The target is a DUF2267 domain-containing protein from unclassified Nitrospirota.

Target sequence: MKYDDFAQFVKERTRFRSDEDANRAISSVIELLGQRISSSQAVDIAAALPPEVRPYLMQRVQTPEAEPFALEKFLSAVGERTGVDRAAAGEQARAVLSVVGEWLPREELRDTLAQLPNEMRGFFEWMKKAA

Starting nanobody, numbered sequentially rather than by an antibody scheme: QVQLQESGGGLVQPGGSLRLSCAASGRTFRFDPMGWFRQAPGKGREFVASINALGHSTDYTDSVKGRFTISRDNAKNTMYLQMNNLKPEDTATYYCARPDFLGGLGPGDVELHWGQGTQVTVSS

A model of the two together, with the target as the first chain:
Amino acid sequence: MKYDDFAQFVKERTRFRSDEDANRAISSVIELLGQRISSSQAVDIAAALPPEVRPYLMQRVQTPEAEPFALEKFLSAVGERTGVDRAAAGEQARAVLSVVGEWLPREELRDTLAQLPNEMRGFFEWMKKAA
Amino acid sequence: QVQLQESGGGLVQPGGSLRLSCAASGRTFRFDPMGWFRQAPGKGREFVASINALGHSTDYTDSVKGRFTISRDNAKNTMYLQMNNLKPEDTATYYCARPDFLGGLGPGDVELHWGQGTQVTVSS
Repeated sequence: MKYDDFAQFVKERTRFRSDEDANRAISSVIELLGQRISSSQAVDIAAALPPEVRPYLMQRVQTPEAEPFALEKFLSAVGERTGVDRAAAGEQARAVLSVVGEWLPREELRDTLAQLPNEMRGFFEWMKKAA
Repeated sequence: QVQLQESGGGLVQPGGSLRLSCAASGRTFRFDPMGWFRQAPGKGREFVASINALGHSTDYTDSVKGRFTISRDNAKNTMYLQMNNLKPEDTATYYCARPDFLGGLGPGDVELHWGQGTQVTVSS
């Protein structure tokens, strides 16, 4: 899958004003995702993602959890990296992670979600919850 | 503005088959995942099946696995649900759904756009 296709899907799901803003959101969200999963899981999902995003996914060592993971800390980190407020960071995270969830094979998505807090699952599996 | 129209419902005997269609209009269909939901009398809407935008990743509720197949034709802006080996418990109004990703701020905030529904009745 080419990066330009991945980025276009992300752009259709948010209000980015430029390609540079979309690229920054993609790199920021994927890098932060990589901090929350094991190195072996990052390798596994990197194969399903465009080559251009793999360095962001692979740059981080998984951080041990010293306290319960909170969605607000994740979104604050997105906002700091992209220079936006909490509401816009939420839009960026949804746009990127929903496309990641669609690109991943079912097994890899399941294994990734097993390493993330339940409050993060809605970014990836939003269709089922509407029931 | 997103518009969805289901068709293909009807009355069928147990063990029979139906093919539902969902024609989509408005913004570009190929960028959106799509889903089928159903609502039996006296119950809430429940998830049936979903398909990603590229058409190669699908999901199903357990009760329909092996019997129902979701598919899409992006050139025709249409999603399908092939329903085989139908059972009386499959009787419901079936709705197609399309997400609106611009309306939410976090997980669980995605609004869905719904079609009008098509009735499937499996009479014993």

All structures and outcomes here are computed, and none has been tested at the bench.

## Mutant 1: across the CDRs

With R27->H, A53->K and G108->L, the nanobody is far less likely to bind, by the model. H27 gives up a faint contact with target E12, K53 loses the backbone hydrogen bond to target E102, and L108 presses against target G122 and F123. Binder F31 also stops packing on target Q8, F9 and E12. No single swap can be blamed, and the starting design remains the incumbent.

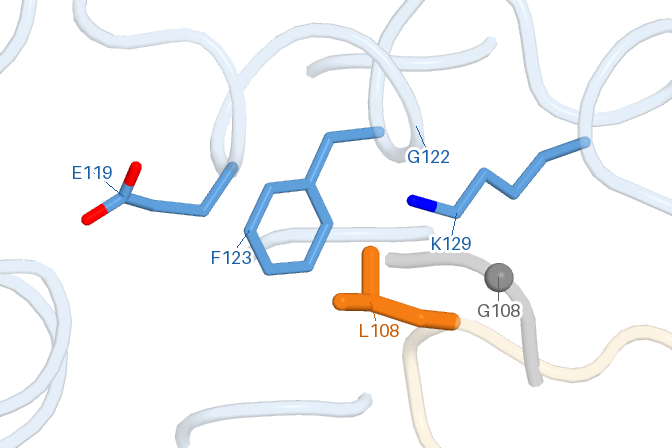
G108->L beside target E119, G122, F123 and K129, with the old side chain gray, the new one orange and target residues blue. These views use one predicted model apiece and draw its polar contacts as dashes; the text follows the consensus of the predictions, so the two can differ.

## Mutant 2: position 104

G104->E, in CDR3, is predicted to be tolerated. The glycine only brushes target E91 and R94, and the glutamate finds no steady partner, even with that arginine nearby. With no gain, the incumbent stays.

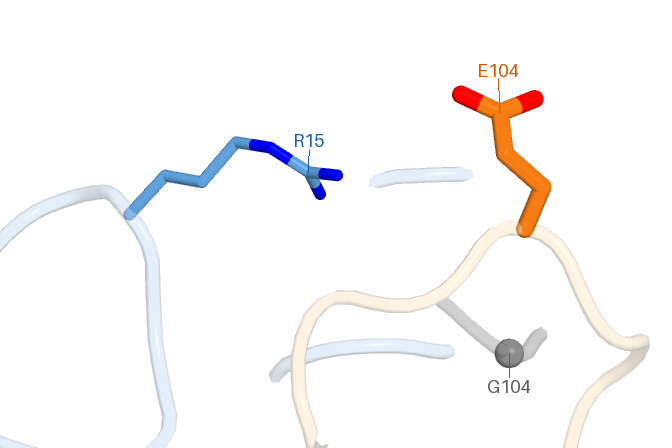
G104->E near target R15, with the old binder laid onto the new pose.

## Mutant 3: position 105

L105->Y performs on a par with the incumbent in silico and is not kept. Both CDR3 side chains merely graze the target around A87 and R94, which suggests that this position contributes little.

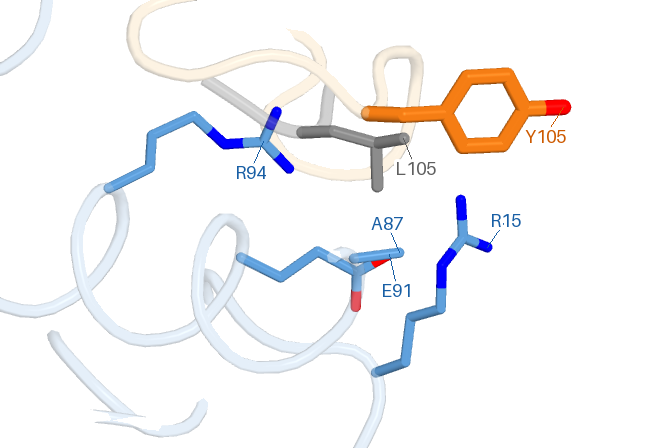
L105->Y with target R15, A87, E91 and R94.

## Mutant 4: CDR2 and CDR3

Together, L54->Y, D59->R and D109->S are predicted to impair binding severely. In the incumbent, L54 rests on target M1, F9 and W103, D59 forms a salt bridge with target K128, and D109 skims target R94. An arginine facing K128 could be repelled, but the mutant cannot be placed reliably, so the cause stays open. It is discarded.

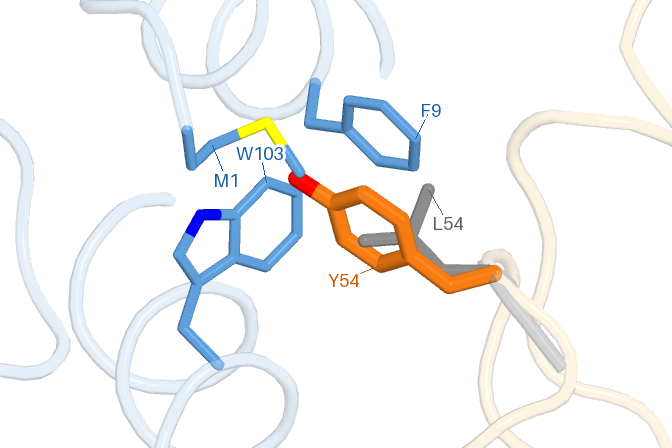
L54->Y with target M1, F9 and W103, the mutant laid onto the incumbent's pose.

## Mutant 5: position 101

F101->Y, in CDR3, leaves predicted binding about the same. The ring still packs on target R13 and W126, and the tyrosine adds hydrogen bonds to R13 and, through its backbone, R94. Binder G106 loses its own bond to R94, so gains and losses may cancel. F101 stays.

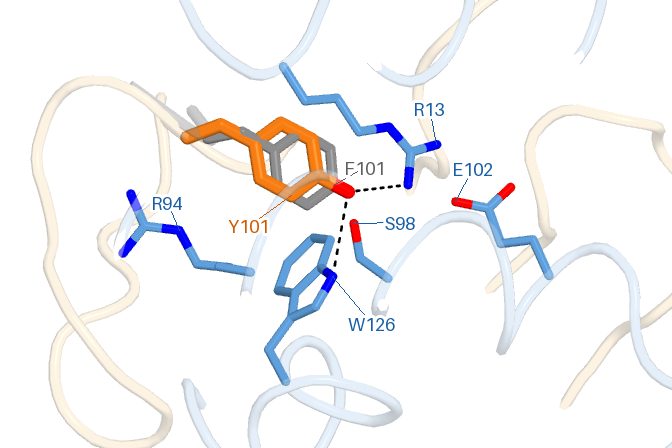
F101->Y with target R13, R94, S98, E102 and W126.

## Mutant 6: position 52

By the model, N52->R is about as likely to bind as the incumbent. The CDR2 asparagine hydrogen-bonds to the backbone of target E102, and arginine extends this to G101 and L104. It also brings positive charge close to target R106, perhaps offsetting the benefit. The swap is not adopted.

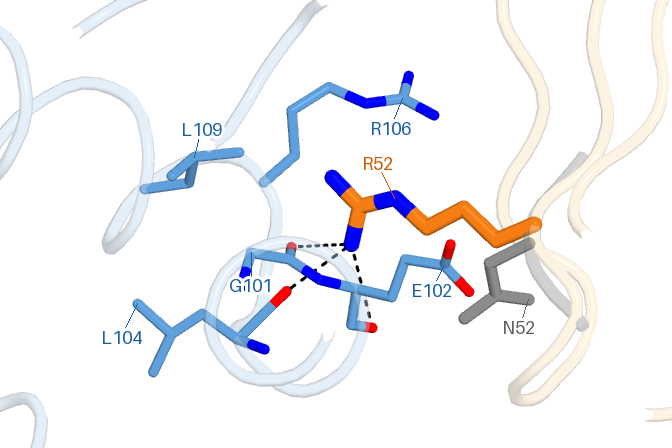
N52->R with target G101, E102, L104, R106 and L109.

## Mutant 7: position 101

F101->I underperforms in silico and is dropped. Isoleucine holds on to target R13 but loses W126. Since tyrosine keeps both and is tolerated, a flat aromatic ring seems to span this site better than a short, branched chain.

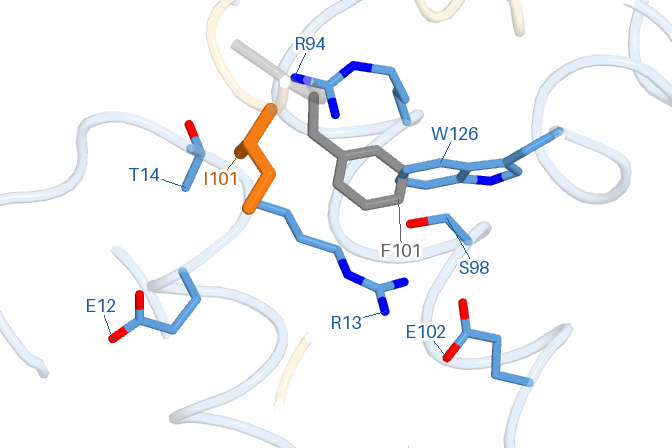
F101->I with target residues including R13, R94 and W126.

## Mutant 8: position 52

N52->Y is predicted to be neutral. Tyrosine packs on target E102 without asparagine's hydrogen bond. With arginine also accepted, neither side-chain size nor that bond appears decisive here. The incumbent keeps N52.

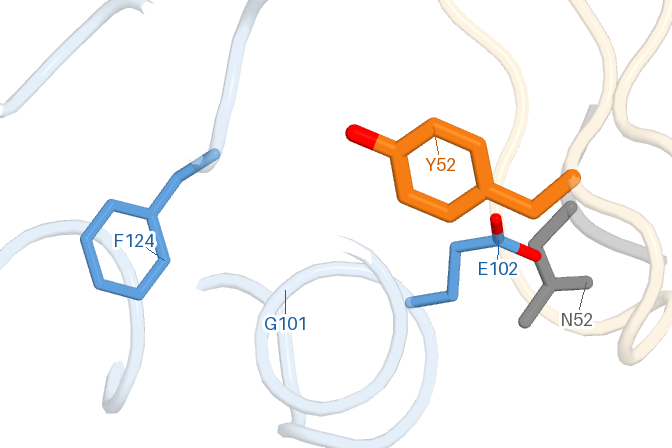
N52->Y with target G101, E102 and F124.

## Mutant 9: position 104

G104->F is predicted to improve binding. Where glycine offers almost nothing, the ring packs on target L75, G90, E91 and F123. The backbone of binder G103 gains hydrogen bonds to target E91 and R94, while binder G106 loses its bond to R94. Covering this partly hydrophobic patch, which glutamate fails to engage, probably explains the gain. This mutant becomes the incumbent.

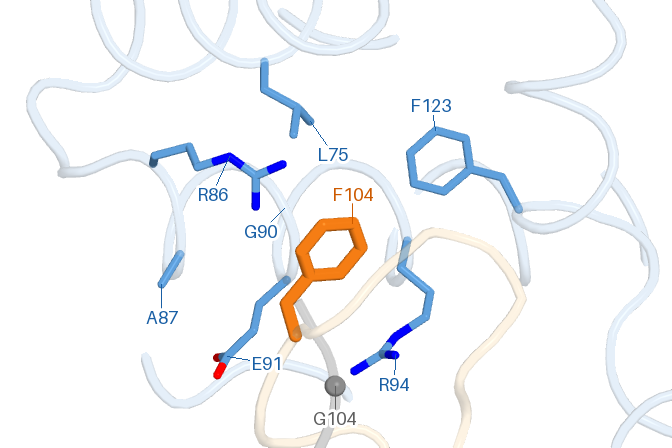
G104->F with target residues including L75, G90, E91 and F123.

## Mutant 10: along CDR3

The combination of F104->S, G108->Y and V110->Q is predicted to be damaging. Serine leaves the target's L75 and F123 patch for R94 and W126, and Y108 leans on target L71 and E119. Q110 trades valine's packing on target R94 for contacts with G122 and K129. Losing the ring at 104 is a plausible cause, though not an isolated one. The incumbent stands.

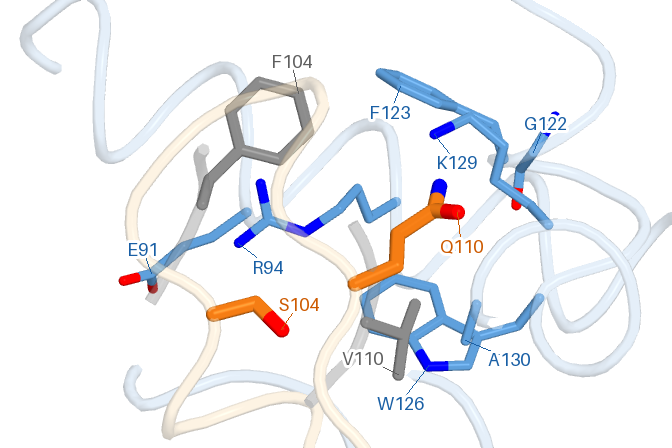
V110->Q and F104->S with target residues including R94, G122, F123 and W126.

## Mutant 11: CDR1 and CDR3

A mutant carrying R27->G, P33->S and F104->N underperforms by a wide margin in silico. G27 has no steady contact, and S33 hydrogen-bonds to target E102 where proline packed against it. N104 abandons the hydrophobic patch, and binder P107 slips off target L71 and G122. The new polar contact apparently cannot make up for the lost packing, and none of the swaps is kept.

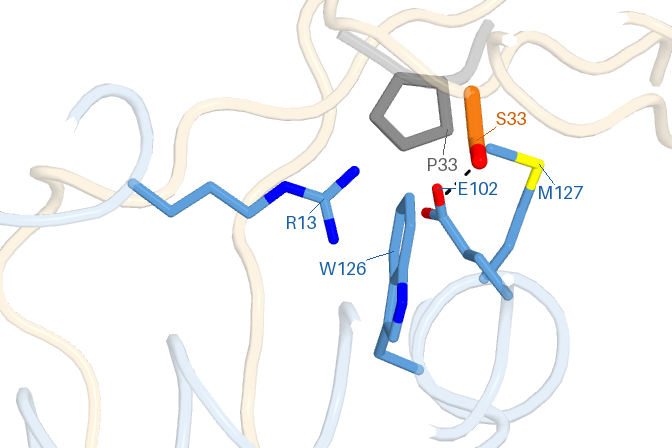
P33->S with target R13, E102, W126 and M127.

## Mutant 12: CDR1 and CDR3

F31->I, F104->L and D109->P make binding much less likely, by the model. I31 loses target Q8, and L104, although hydrophobic, packs only on target R94. Proline, which has no backbone NH, gives up the backbone hydrogen bond that D109 makes to R94 in the incumbent. Any of these could matter, and all are set aside.

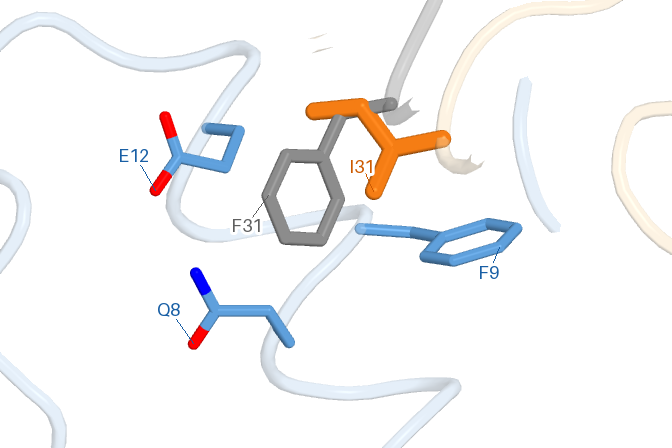
F31->I with target Q8, F9 and E12.

## Mutant 13: position 31

F31->Y, in CDR1, is predicted to be tolerated. Tyrosine preserves the packing on target Q8, F9 and E12 and the backbone hydrogen bond to R13. Its hydroxyl adds no evident interaction, and F31 remains.

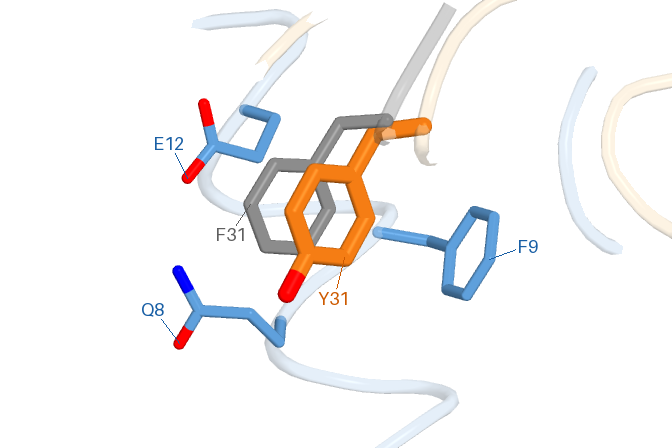
F31->Y with target Q8, F9 and E12.

## Mutant 14: position 108

G108->I is predicted to impair binding and is rejected. Isoleucine packs on target G122 and F123, but binder F104 loses target L75, and binder G103 loses its hydrogen bonds to target E91 and R94. Bulk here seems to displace the rest of CDR3, consistent with the mutants carrying leucine or tyrosine at 108.

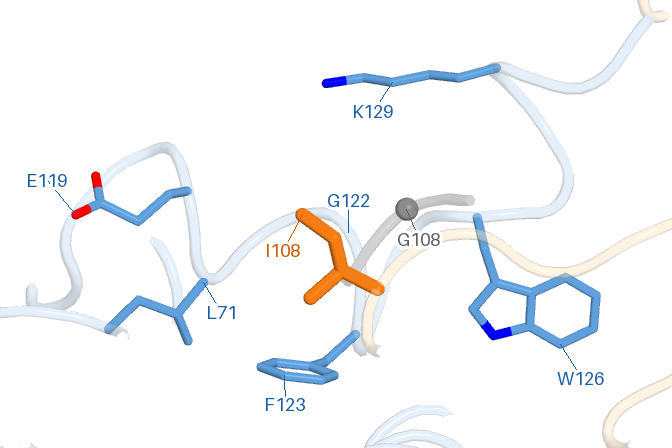
G108->I with target residues including G122, F123, W126 and K129.

## Mutant 15: position 54

L54->V, in CDR2, outperforms the incumbent in silico and replaces it. Valine retains target F9 and W103 while adding packing and a backbone hydrogen bond to E102. The shorter side chain may let the loop settle closer to this helix.

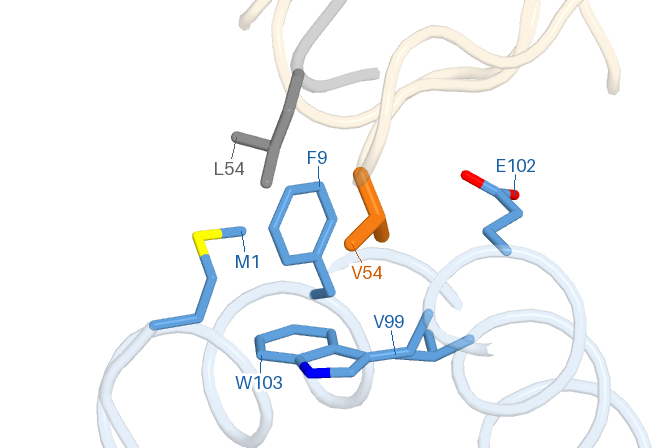
L54->V with target M1, F9, V99, E102 and W103.

## Mutant 16: CDR1 and CDR3

Taken together, D32->W, L102->V and L112->F are predicted to be advantageous. W32 packs on target R13, where aspartate had no steady contact, and F112 extends leucine's contact with target M127 to W126 and A130. V102 lets go of target T14 and R15 and only brushes E91 and R94. The added aromatic surface may be responsible, but the credit cannot be divided. All three swaps enter the incumbent.

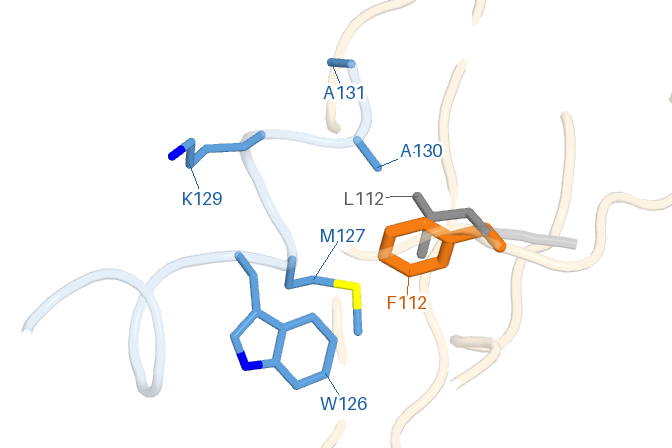
L112->F with target W126, M127, K129, A130 and A131.

## Mutant 17: position 102

V102->K makes no real difference to predicted binding. Lysine, like valine, only grazes target R94, and forms no salt bridge with nearby E91. V102 stays.

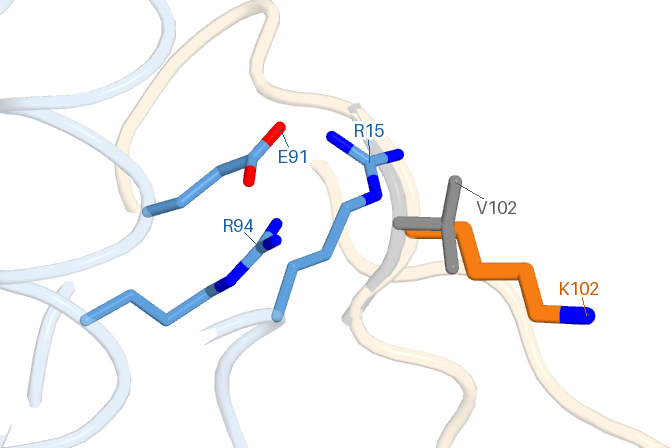
V102->K with target R15, E91 and R94.

## The resulting design

The best design is mutant 16, which carries D32->W, L54->V, L102->V, G104->F and L112->F. It far outperforms the starting nanobody in silico, with a confidently modelled interface.

Final sequence: QVQLQESGGGLVQPGGSLRLSCAASGRTFRFWPMGWFRQAPGKGREFVASINAVGHSTDYTDSVKGRFTISRDNAKNTMYLQMNNLKPEDTATYYCARPDFVGFLGPGDVEFHWGQGTQVTVSS

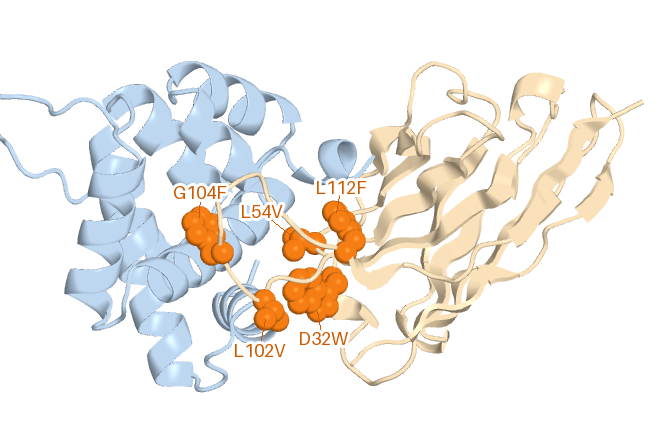
The final complex, with the target pale blue, the binder pale orange and side chains that differ from the start as orange spheres.

## What this target wants

The predictions favor aromatic packing across the target's helices. The clearest cases are phenylalanine at binder position 104, against target L75, G90 and F123, and phenylalanine or tyrosine at 101, between target R13 and W126. Either ring also suits position 31, on target Q8, F9 and E12. Binder W32 on target R13 and binder F112 on target W126, M127 and A130 fit the pattern, though they are only tested together, alongside V102.

At binder position 54, compact valine is favored over leucine beside target F9, E102 and W103. The final model also retains binder P107 on target L71 and F123, binder F37 on target M127, and the salt bridge from binder D59 to target K128, none of them tested alone. Binder positions 52, 102 and 105 accept the single swaps tried without predicted gain.

The predictions argue against bulk in place of binder G108 and against removing the ring at 101 or, less directly, at 104. Extra side-chain hydrogen bonds bring no computed benefit by themselves, and new packing appears to help only when the neighboring loop keeps its hold on the target.